# Designing a minibinder against a GSKIP domain-containing protein

The target, a GSKIP domain-containing protein from termites (Termitoidae): MAENKEEILLNEDQWKTEAAAVIQDVQEHVQDIRISDKIQSTNQCIHLNLTTVEGNQYCVELSANGFRTVGSTYDNKTEPSNRHFETPYALLNHVSLSFKIVFGNSLIRKLENVHFQNL

The starting design, a 64-residue minibinder: EIRARLEAPADRDWEEGREEIIQAIRSPLEEEGLDPEEWIIDVVPVDSPDPDRLLFEVTLRVRQ

The predicted pose of the binder on its target:
């Protein structure tokens, strides 16, 4: 069963931890994002309710296959997309018209604060 | 359109400094699975008051 790269099947608590990290990473780029309290997380996936900067709502599935929309309303997994994204940023870039501007601003601001170093 | 000033150490020429800034913008985009070609990155050298630093005016725009 050993492989070069471990296949890790997360449990429900680990998916909640992953989702919390995602929320922390992207909350400045959206109106709201939070774990669904209506869709039970499993050892295979967890669901997030997303409101983009534009005010558009989505239900997003996070799993080992990445991120995909599964509904155009909160707590709705009846409209699964056939497209998975590896990162939450790639998903946001697909569903939010203003994302490129918001993310670009954040990136430049971070670079100004770091200043390029001699190393 | 976002405009900023970024610095690089003066121990490199202007072209090396410019390229380092371009990659510092492109690399995070690529790491997050985004296509850097969806942005236009313009980096122009400007006079630096600090002789130990190169200074650039950087413009980042969304391509379209």
């Amino acid at each position: 069963m050993a492989e070069n790269k471990e296949e890790i099947l997360l449990n429900e608590d680990q998916w909640k931890t992953e989702a919390a990290a995602v929320i922390q990473d992207v909350q400045e780029h959206v109106q709201d994002i939070r774990i669904s309290d209506k869709i039970q997380s499993t050892n295979q996936c967890i669901h997030l309710n997303l409101t983009t900067v534009e005010g558009n709502q989505y239900c997003v599935e996070l799993s080992a296959n990445g991120f995909r929309t599964v509904g155009s309303t909160y707590d709705n997994k009846t409209e699964p997309s056939n497209r998975h994204f590896e990162t939450p940023y790639a998903l946001l870039n697909h569903v939010s018209l203003s994302f490129k501007i918001v993310f670009g601003n954040s990136l430049i601001r971070k670079l100004e604060n770091v200043h390029f170093q001699n190393l | 359109e976002i405009r900023a000033r970024l610095e690089a150490p003066a121990d490199r020429d202007w072209e090396e400094g410019r390229e380092e800034i371009i990659q510092a913008i492109r690399s995070p985009l690529e790491e997050e699975g985004l296509d850097p070609e969806e942005w236009i990155i313009d980096v122009v050298p400007v006079d630096s008051p600090d002789p130990d630093r190169l200074l650039f005016e950087v413009t980042l725009r969304v391509r379209q």

The site is mostly helical. The target's Tyr89, Phe103, Leu107, Ile108 and Leu111 offer a largely nonpolar surface, while Thr87, Asn93, Lys100 and Glu112 supply polar groups. The binder meets them with a helix, strands and loops. Throughout, residues numbered up to 64 are the binder's, and those from 87 upward are the target's.

All structures and outcomes here are computed predictions, untested by experiment. Each candidate is built from, and compared with, the best design so far, called the working design.

## Glutamine in place of Glu38

Glu38, in a binder loop, hydrogen-bonds to the target's Asn93 and forms a salt bridge with Lys100. With glutamine there, the candidate performs about the same in silico, so the working design keeps glutamate. Gln38 loses the salt bridge but retains the hydrogen bond and still touches Lys100, suggesting that the negative charge is dispensable.

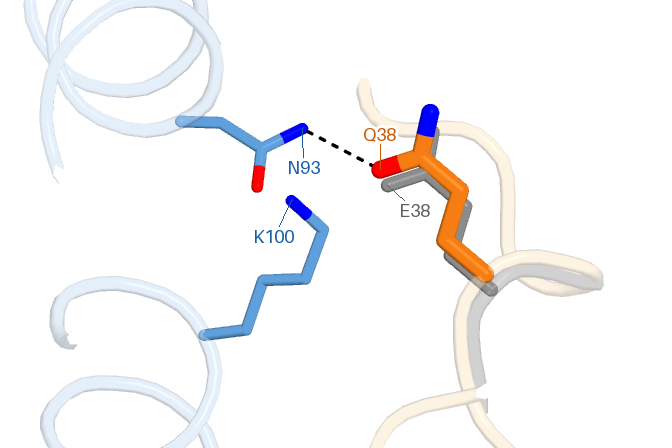
Glutamine in place of Glu38 beside Asn93 and Lys100, with the old side chain gray, the new one orange and target residues blue. Dashes in these pictures mark polar contacts in a single prediction; the text follows the consensus of the predictions, so the two can differ.

## Tyrosine in place of Arg12, methionine in place of Leu34

Both positions lie in loops. Arg12 has no lasting target contact, whereas Leu34 rests against Tyr89, Asn93 and Phe103. The pair underperforms in silico and is dropped. Tyr12 only grazes His115, and Met34 adds Ala90 to leucine's partners. Elsewhere, Ile25 leaves Ile108 and Trp39 loses its hydrogen bond to the Lys100 backbone, losses that may outweigh the gains.

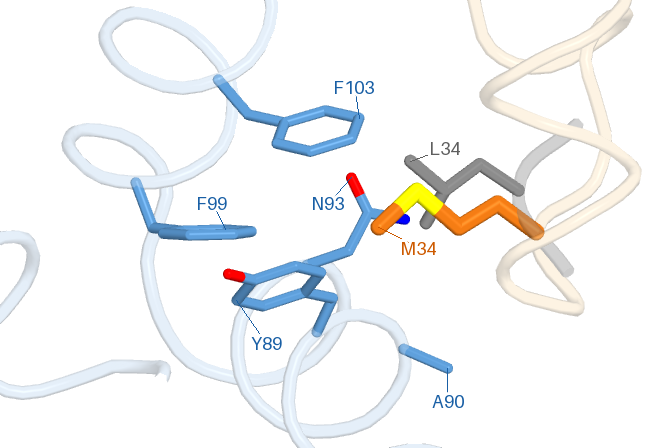
Methionine in place of Leu34, among the target's Tyr89, Ala90, Asn93, Phe99 and Phe103.

## Isoleucine in place of Leu6, arginine in place of Glu38

Leu6, on the first strand, touches Leu111, Glu112 and Phe116, while Glu38 engages Asn93 and Lys100. This candidate underperforms by a wide margin and is discarded. Its placement on the target is too uncertain for contacts to be read. Repulsion between arginine and Lys100 is plausible, but the isoleucine could also contribute.

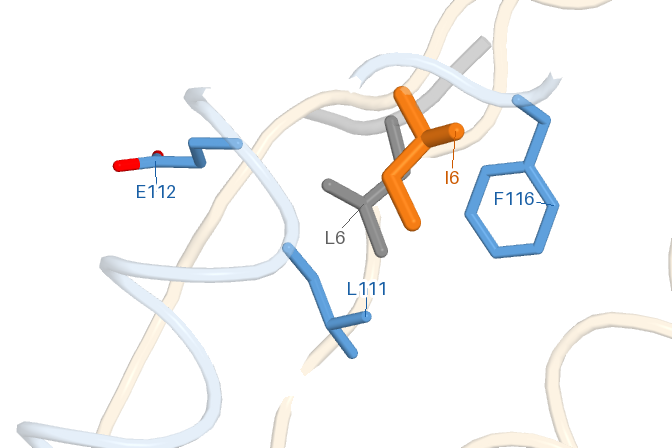
Isoleucine in place of Leu6, overlaid on the earlier design's pose near Leu111, Glu112 and Phe116.

## Alanine in place of Pro9, methionine in place of Glu32

The loop residue Pro9 has no regular partner on the target. Glu32, in the helix, lies against Tyr89 and makes a backbone hydrogen bond to Thr87. In silico, the candidate greatly underperforms the working design. Met32 keeps those contacts and adds Phe103, and Ala9 brushes the target's tail, so the contacts do not explain the decline.

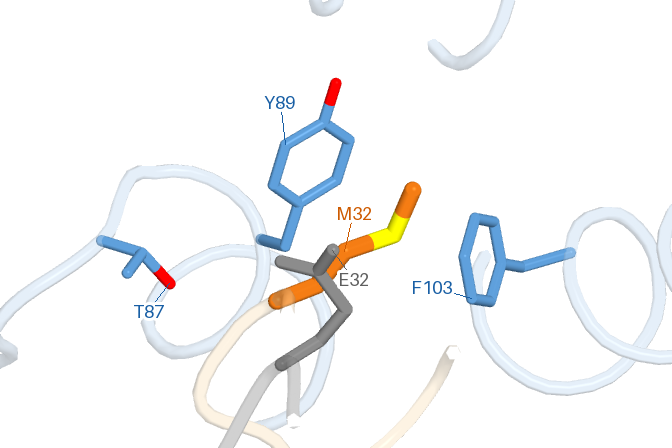
Methionine in place of Glu32, with the target's Thr87, Tyr89 and Phe103.

## Proline in place of Ile2, histidine in place of Glu32

Ile2, in the opening loop, touches Asn105 and Ile108, and Glu32 meets Thr87 and Tyr89. The candidate outperforms in silico and becomes the working design. Pro2 keeps isoleucine's partners and His32 adds Phe103, although Leu6 parts from Glu112 and Ile25 from Ile108. Histidine's ring may suit its aromatic neighbors, or proline may steady the loop, but their effects cannot be separated.

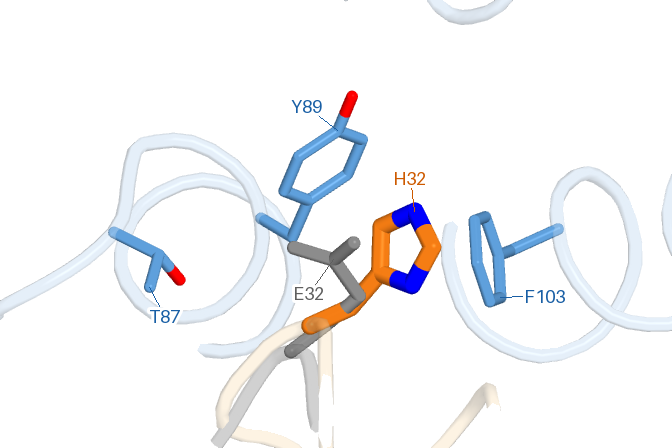
Histidine in place of Glu32, beside the target's Thr87, Tyr89 and Phe103.

## Arginine in place of Glu38

Glu38 still bonds with Asn93 and Lys100, and arginine is now the sole replacement. It underperforms heavily and is not kept. Arg38 makes no sustained target contact, and Trp39 loses its hydrogen bond to the Lys100 backbone. A long, positive side chain beside a lysine probably unsettles this polar cluster.

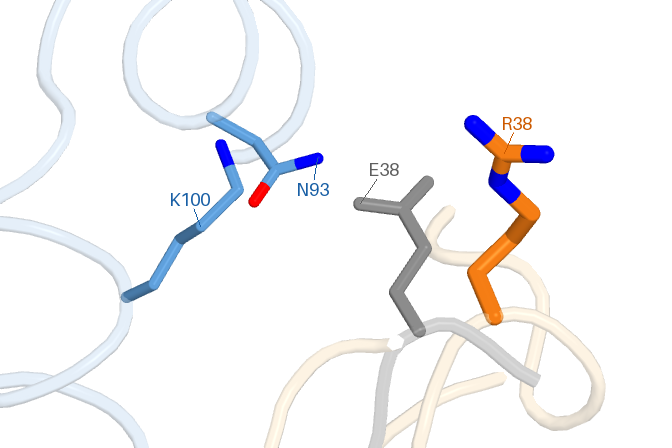
Arginine in place of Glu38, with the target's Asn93 and Lys100.

## Alanine in place of Arg12, aspartate in place of Glu20

In the current working design, Arg12 hydrogen-bonds to the backbone of Asn118 and Leu119, and the helix residue Glu20 touches Leu119. The candidate comes out roughly level, leaving the working design unchanged. Ala12 gives up arginine's contacts, and Asp20 merely skims Phe116 and Leu119. These interactions with the target's very end appear to contribute little.

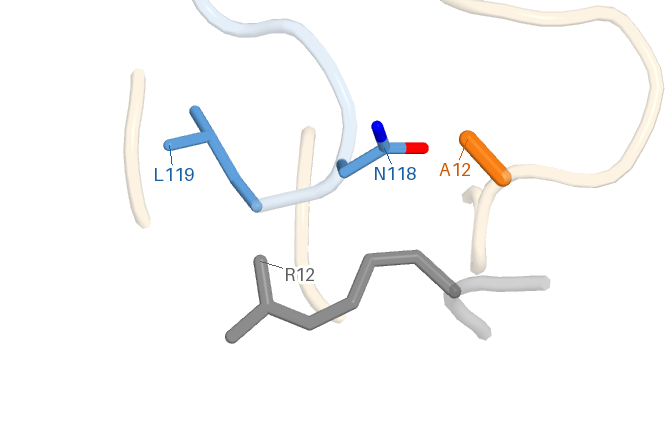
Alanine in place of Arg12, with the target's Asn118 and Leu119.

## Tyrosine in place of Glu38

This replacement puts an aromatic ring where glutamate pairs with Asn93 and Lys100. The result underperforms in silico, so Glu38 stays. Tyr38 leans on Lys100 without either polar interaction, and Leu6 and Ile21 lose Phe116. Since glutamine is tolerated, the bond to Asn93 probably matters more than the salt bridge.

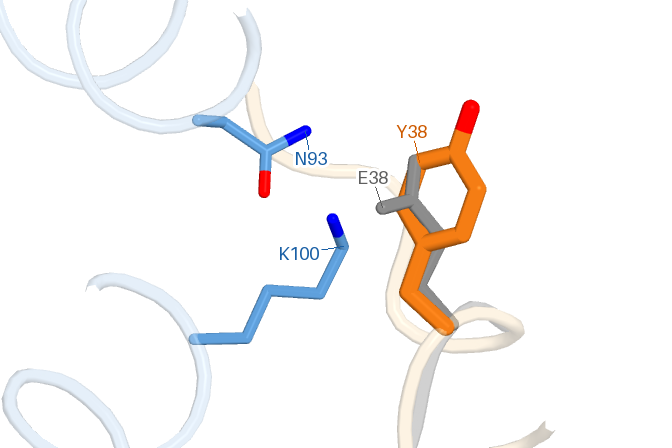
Tyrosine in place of Glu38, near the target's Asn93 and Lys100.

## Tyrosine in place of His32

His32 sits against Tyr89 and Phe103, with a backbone hydrogen bond to Thr87. Tyrosine underperforms histidine here and is set aside. All those contacts persist, and the first strand even gains some, so they offer no clear explanation. The larger ring may simply fit less well.

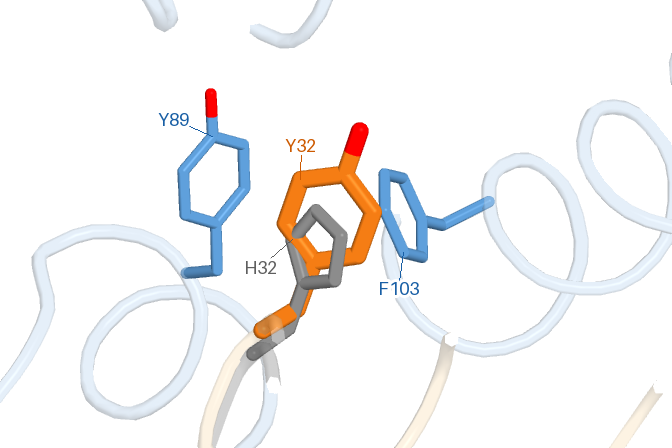
Tyrosine in place of His32, beside the target's Tyr89 and Phe103.

## Glutamine in place of Leu60, leucine in place of Val62

On the third strand, Leu60 covers Gly104 and Ile108, and Val62 touches Lys100 and Ile101. Together the replacements underperform sharply, and neither is retained. Gln60 keeps leucine's neighbors, while Leu62 loses Ile101. Burying an amide against a nonpolar surface is a likely cost, though extra bulk at position 62 may share the blame.

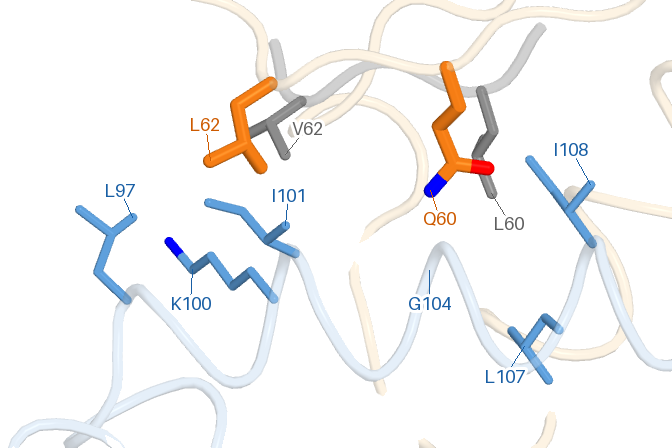
Glutamine in place of Leu60 and leucine in place of Val62, with target residues including Lys100, Ile101, Gly104 and Ile108.

## Histidine in place of Glu20, phenylalanine in place of His32, tryptophan in place of Val62

Glu20 touches Leu119, His32 meets Thr87, Tyr89 and Phe103, and Val62 lies against Lys100 and Ile101. The combination underperforms in silico, and the working design stands. His20 has no persistent contact, while Phe32 and Trp62 keep their predecessors' partners. Leu6 loses Phe116 and Leu34 loses Phe99, perhaps because the larger rings shift the binder.

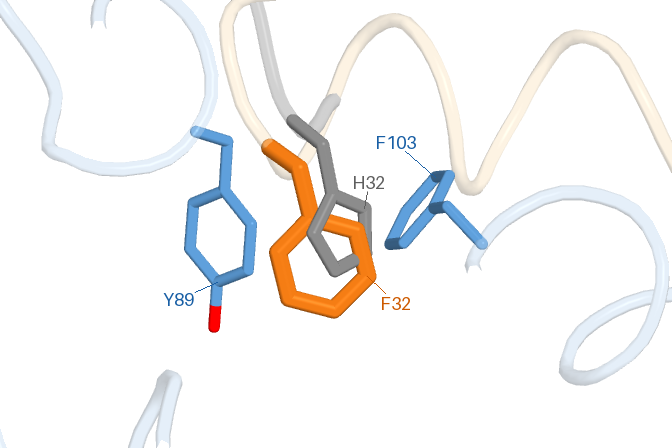
Phenylalanine in place of His32, next to the target's Tyr89 and Phe103.

## Arginine in place of Leu29, leucine in place of Val62

From the helix, Leu29 reaches Phe103 and Leu107, while Val62 adjoins Lys100 and Ile101. This candidate underperforms severely and is dropped. Arg29 retains only Leu107 and Leu62 only Lys100. Leu34 also loses Tyr89 and Phe99, and Trp39 its hydrogen bond. A charge on this hydrophobic patch is probably costly, but Leu62 appears in another large decline and cannot be cleared.

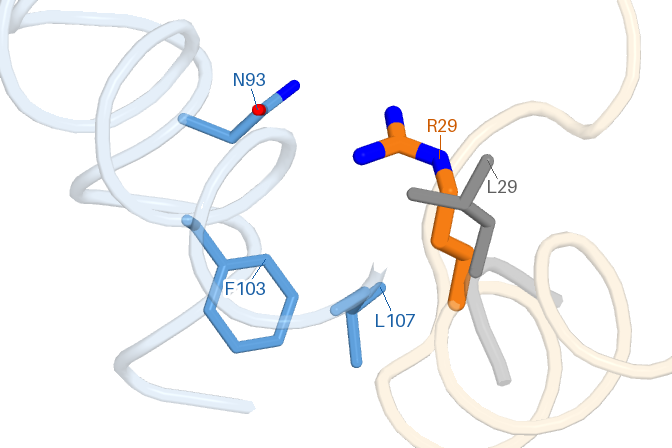
Arginine in place of Leu29, with the target's Asn93, Phe103 and Leu107.

## Phenylalanine in place of Leu29

Here an aromatic side chain takes over leucine's position against Phe103 and Leu107. It outperforms the working design in silico and is carried forward. Phe29 has the same partners, so the gain may come from a better nonpolar fit to the same surface.

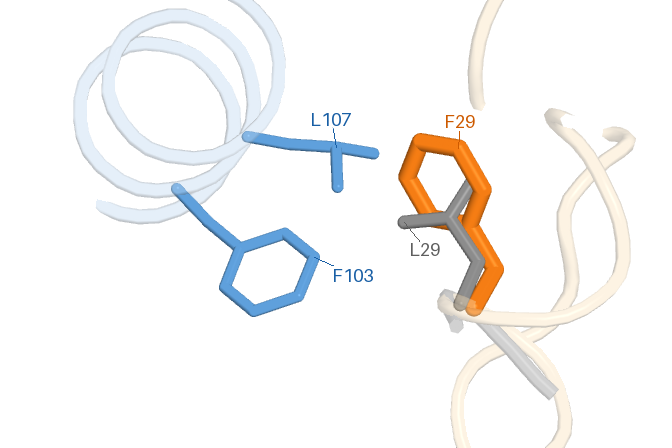
Phenylalanine in place of Leu29, beside the target's Phe103 and Leu107.

## Lysine in place of Arg5, arginine in place of Glu7

On the first strand, Arg5 lacks a stable target contact, and Glu7 only brushes Phe116 and Leu119. The candidate underperforms and is not adopted. Lys5 gains a backbone hydrogen bond to Glu112 and Arg7 settles against Phe116, while Leu6 trades Phe116 for His115. Arginine may be displacing leucine from a better-matched hydrophobic contact.

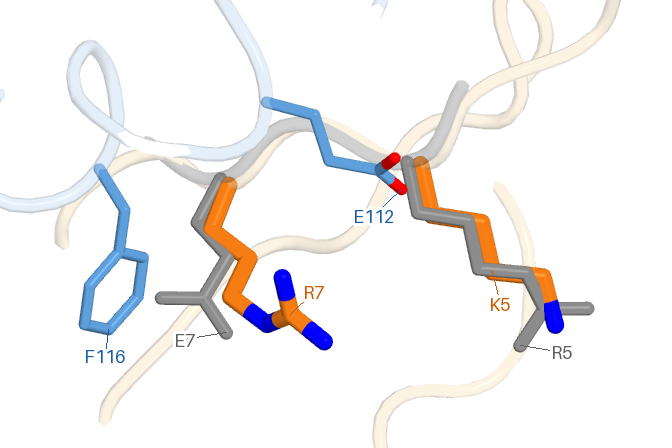
Lysine in place of Arg5 and arginine in place of Glu7, near Glu112 and Phe116, with the old binder overlaid on the new pose.

## Glycine in place of Ala4, valine in place of Arg5, isoleucine in place of Phe29

Ala4, on the first strand, touches Leu111 and Glu112, Arg5 has no regular partner, and Phe29 contacts Phe103 and Leu107. In silico this candidate outperforms the working design and succeeds it. Gly4 makes only glancing contacts and Ile29 keeps just Leu107. However, Val5 forms a backbone hydrogen bond to Glu112, Pro2 gains Ile101 and Gly104, and Leu6 gains Leu111.

The strand may now sit more snugly, though no single replacement can be credited. The same backbone bond appears in underperforming candidates, so it does not ensure a gain.

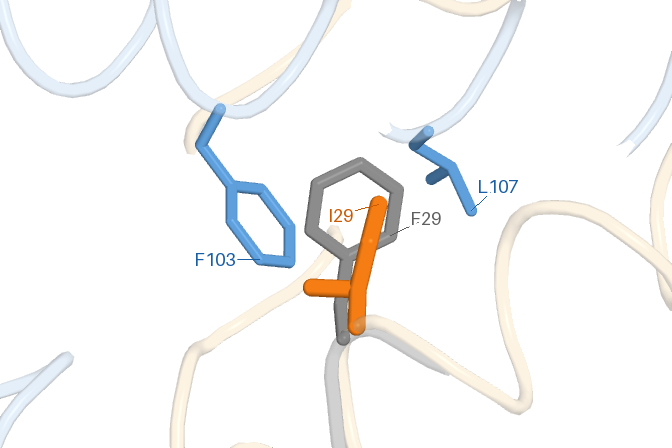
Isoleucine in place of Phe29, with the target's Phe103 and Leu107.

## Aspartate in place of Glu1, phenylalanine in place of Pro28, glutamate in place of Leu34

The terminal Glu1 grazes Asn105, and Pro28, in the helix, touches Leu107. Leu34 nestles among Tyr89, Ala90, Asn93, Phe99 and Phe103. The candidate underperforms by a large margin and is discarded.

Asp1 has no lasting contact, and Phe28 adds Phe103 and Lys110. Glu34 bonds with Asn93 and Lys100 but abandons Tyr89, Ala90 and Phe99, while His32 and Glu38 lose their hydrogen bonds to Thr87 and Asn93. The new carboxylate may both vacate a hydrophobic pocket and compete with Glu38.

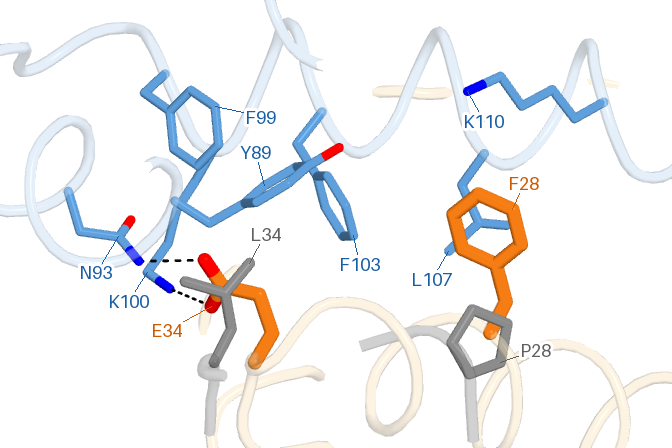
Glutamate in place of Leu34 and phenylalanine in place of Pro28, with target residues including Asn93, Lys100, Phe103 and Leu107.

## The final design

The best design overall has this sequence: EPRGVLEAPADRDWEEGREEIIQAIRSPIEEHGLDPEEWIIDVVPVDSPDPDRLLFEVTLRVRQ

It carries proline in place of Ile2, glycine in place of Ala4, valine in place of Arg5, isoleucine in place of Leu29 and histidine in place of Glu32. It far outperforms the starting design in silico, and its interface is predicted with confidence.

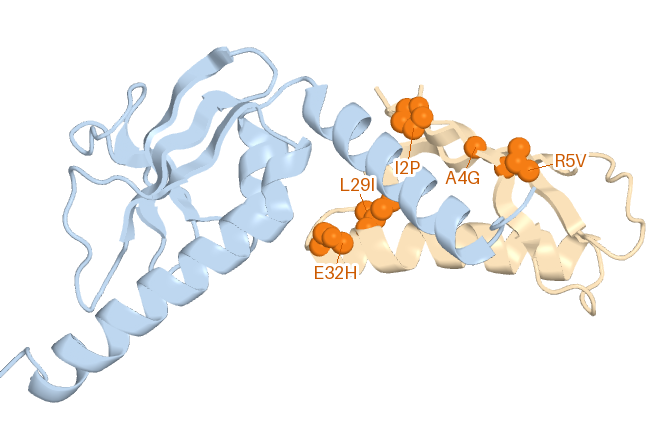
The final complex, with the target pale blue, the binder pale orange and side chains that differ from the start as orange spheres.

## What this target wants from a binder

The predictions favor nonpolar cover along the target's helical face: Leu34 among Tyr89, Phe99 and Phe103, Pro28 and Ile29 on Leu107, Val58 and Leu60 on Ile108, and Leu6 against Leu111 and Phe116. At position 29, phenylalanine helps alone and isoleucine serves in combination. Pro2, Gly4 and Val5 are likewise supported only in combination.

Among the polar contacts, position 38 does best with glutamate or glutamine, either of which can hydrogen-bond to Asn93, while Trp39 holds the Lys100 backbone. At position 32, the favored designs place histidine's compact ring beside Tyr89 and Phe103.

The predictions disfavor arginine or tyrosine at 38 and tyrosine at 32. Less certainly, because the replacements come in groups, they argue against charge at 29 or 34, a polar side chain at 60, and more bulk than valine at 62. Added contacts, particularly with the target's tail, do not by themselves signal stronger predicted binding.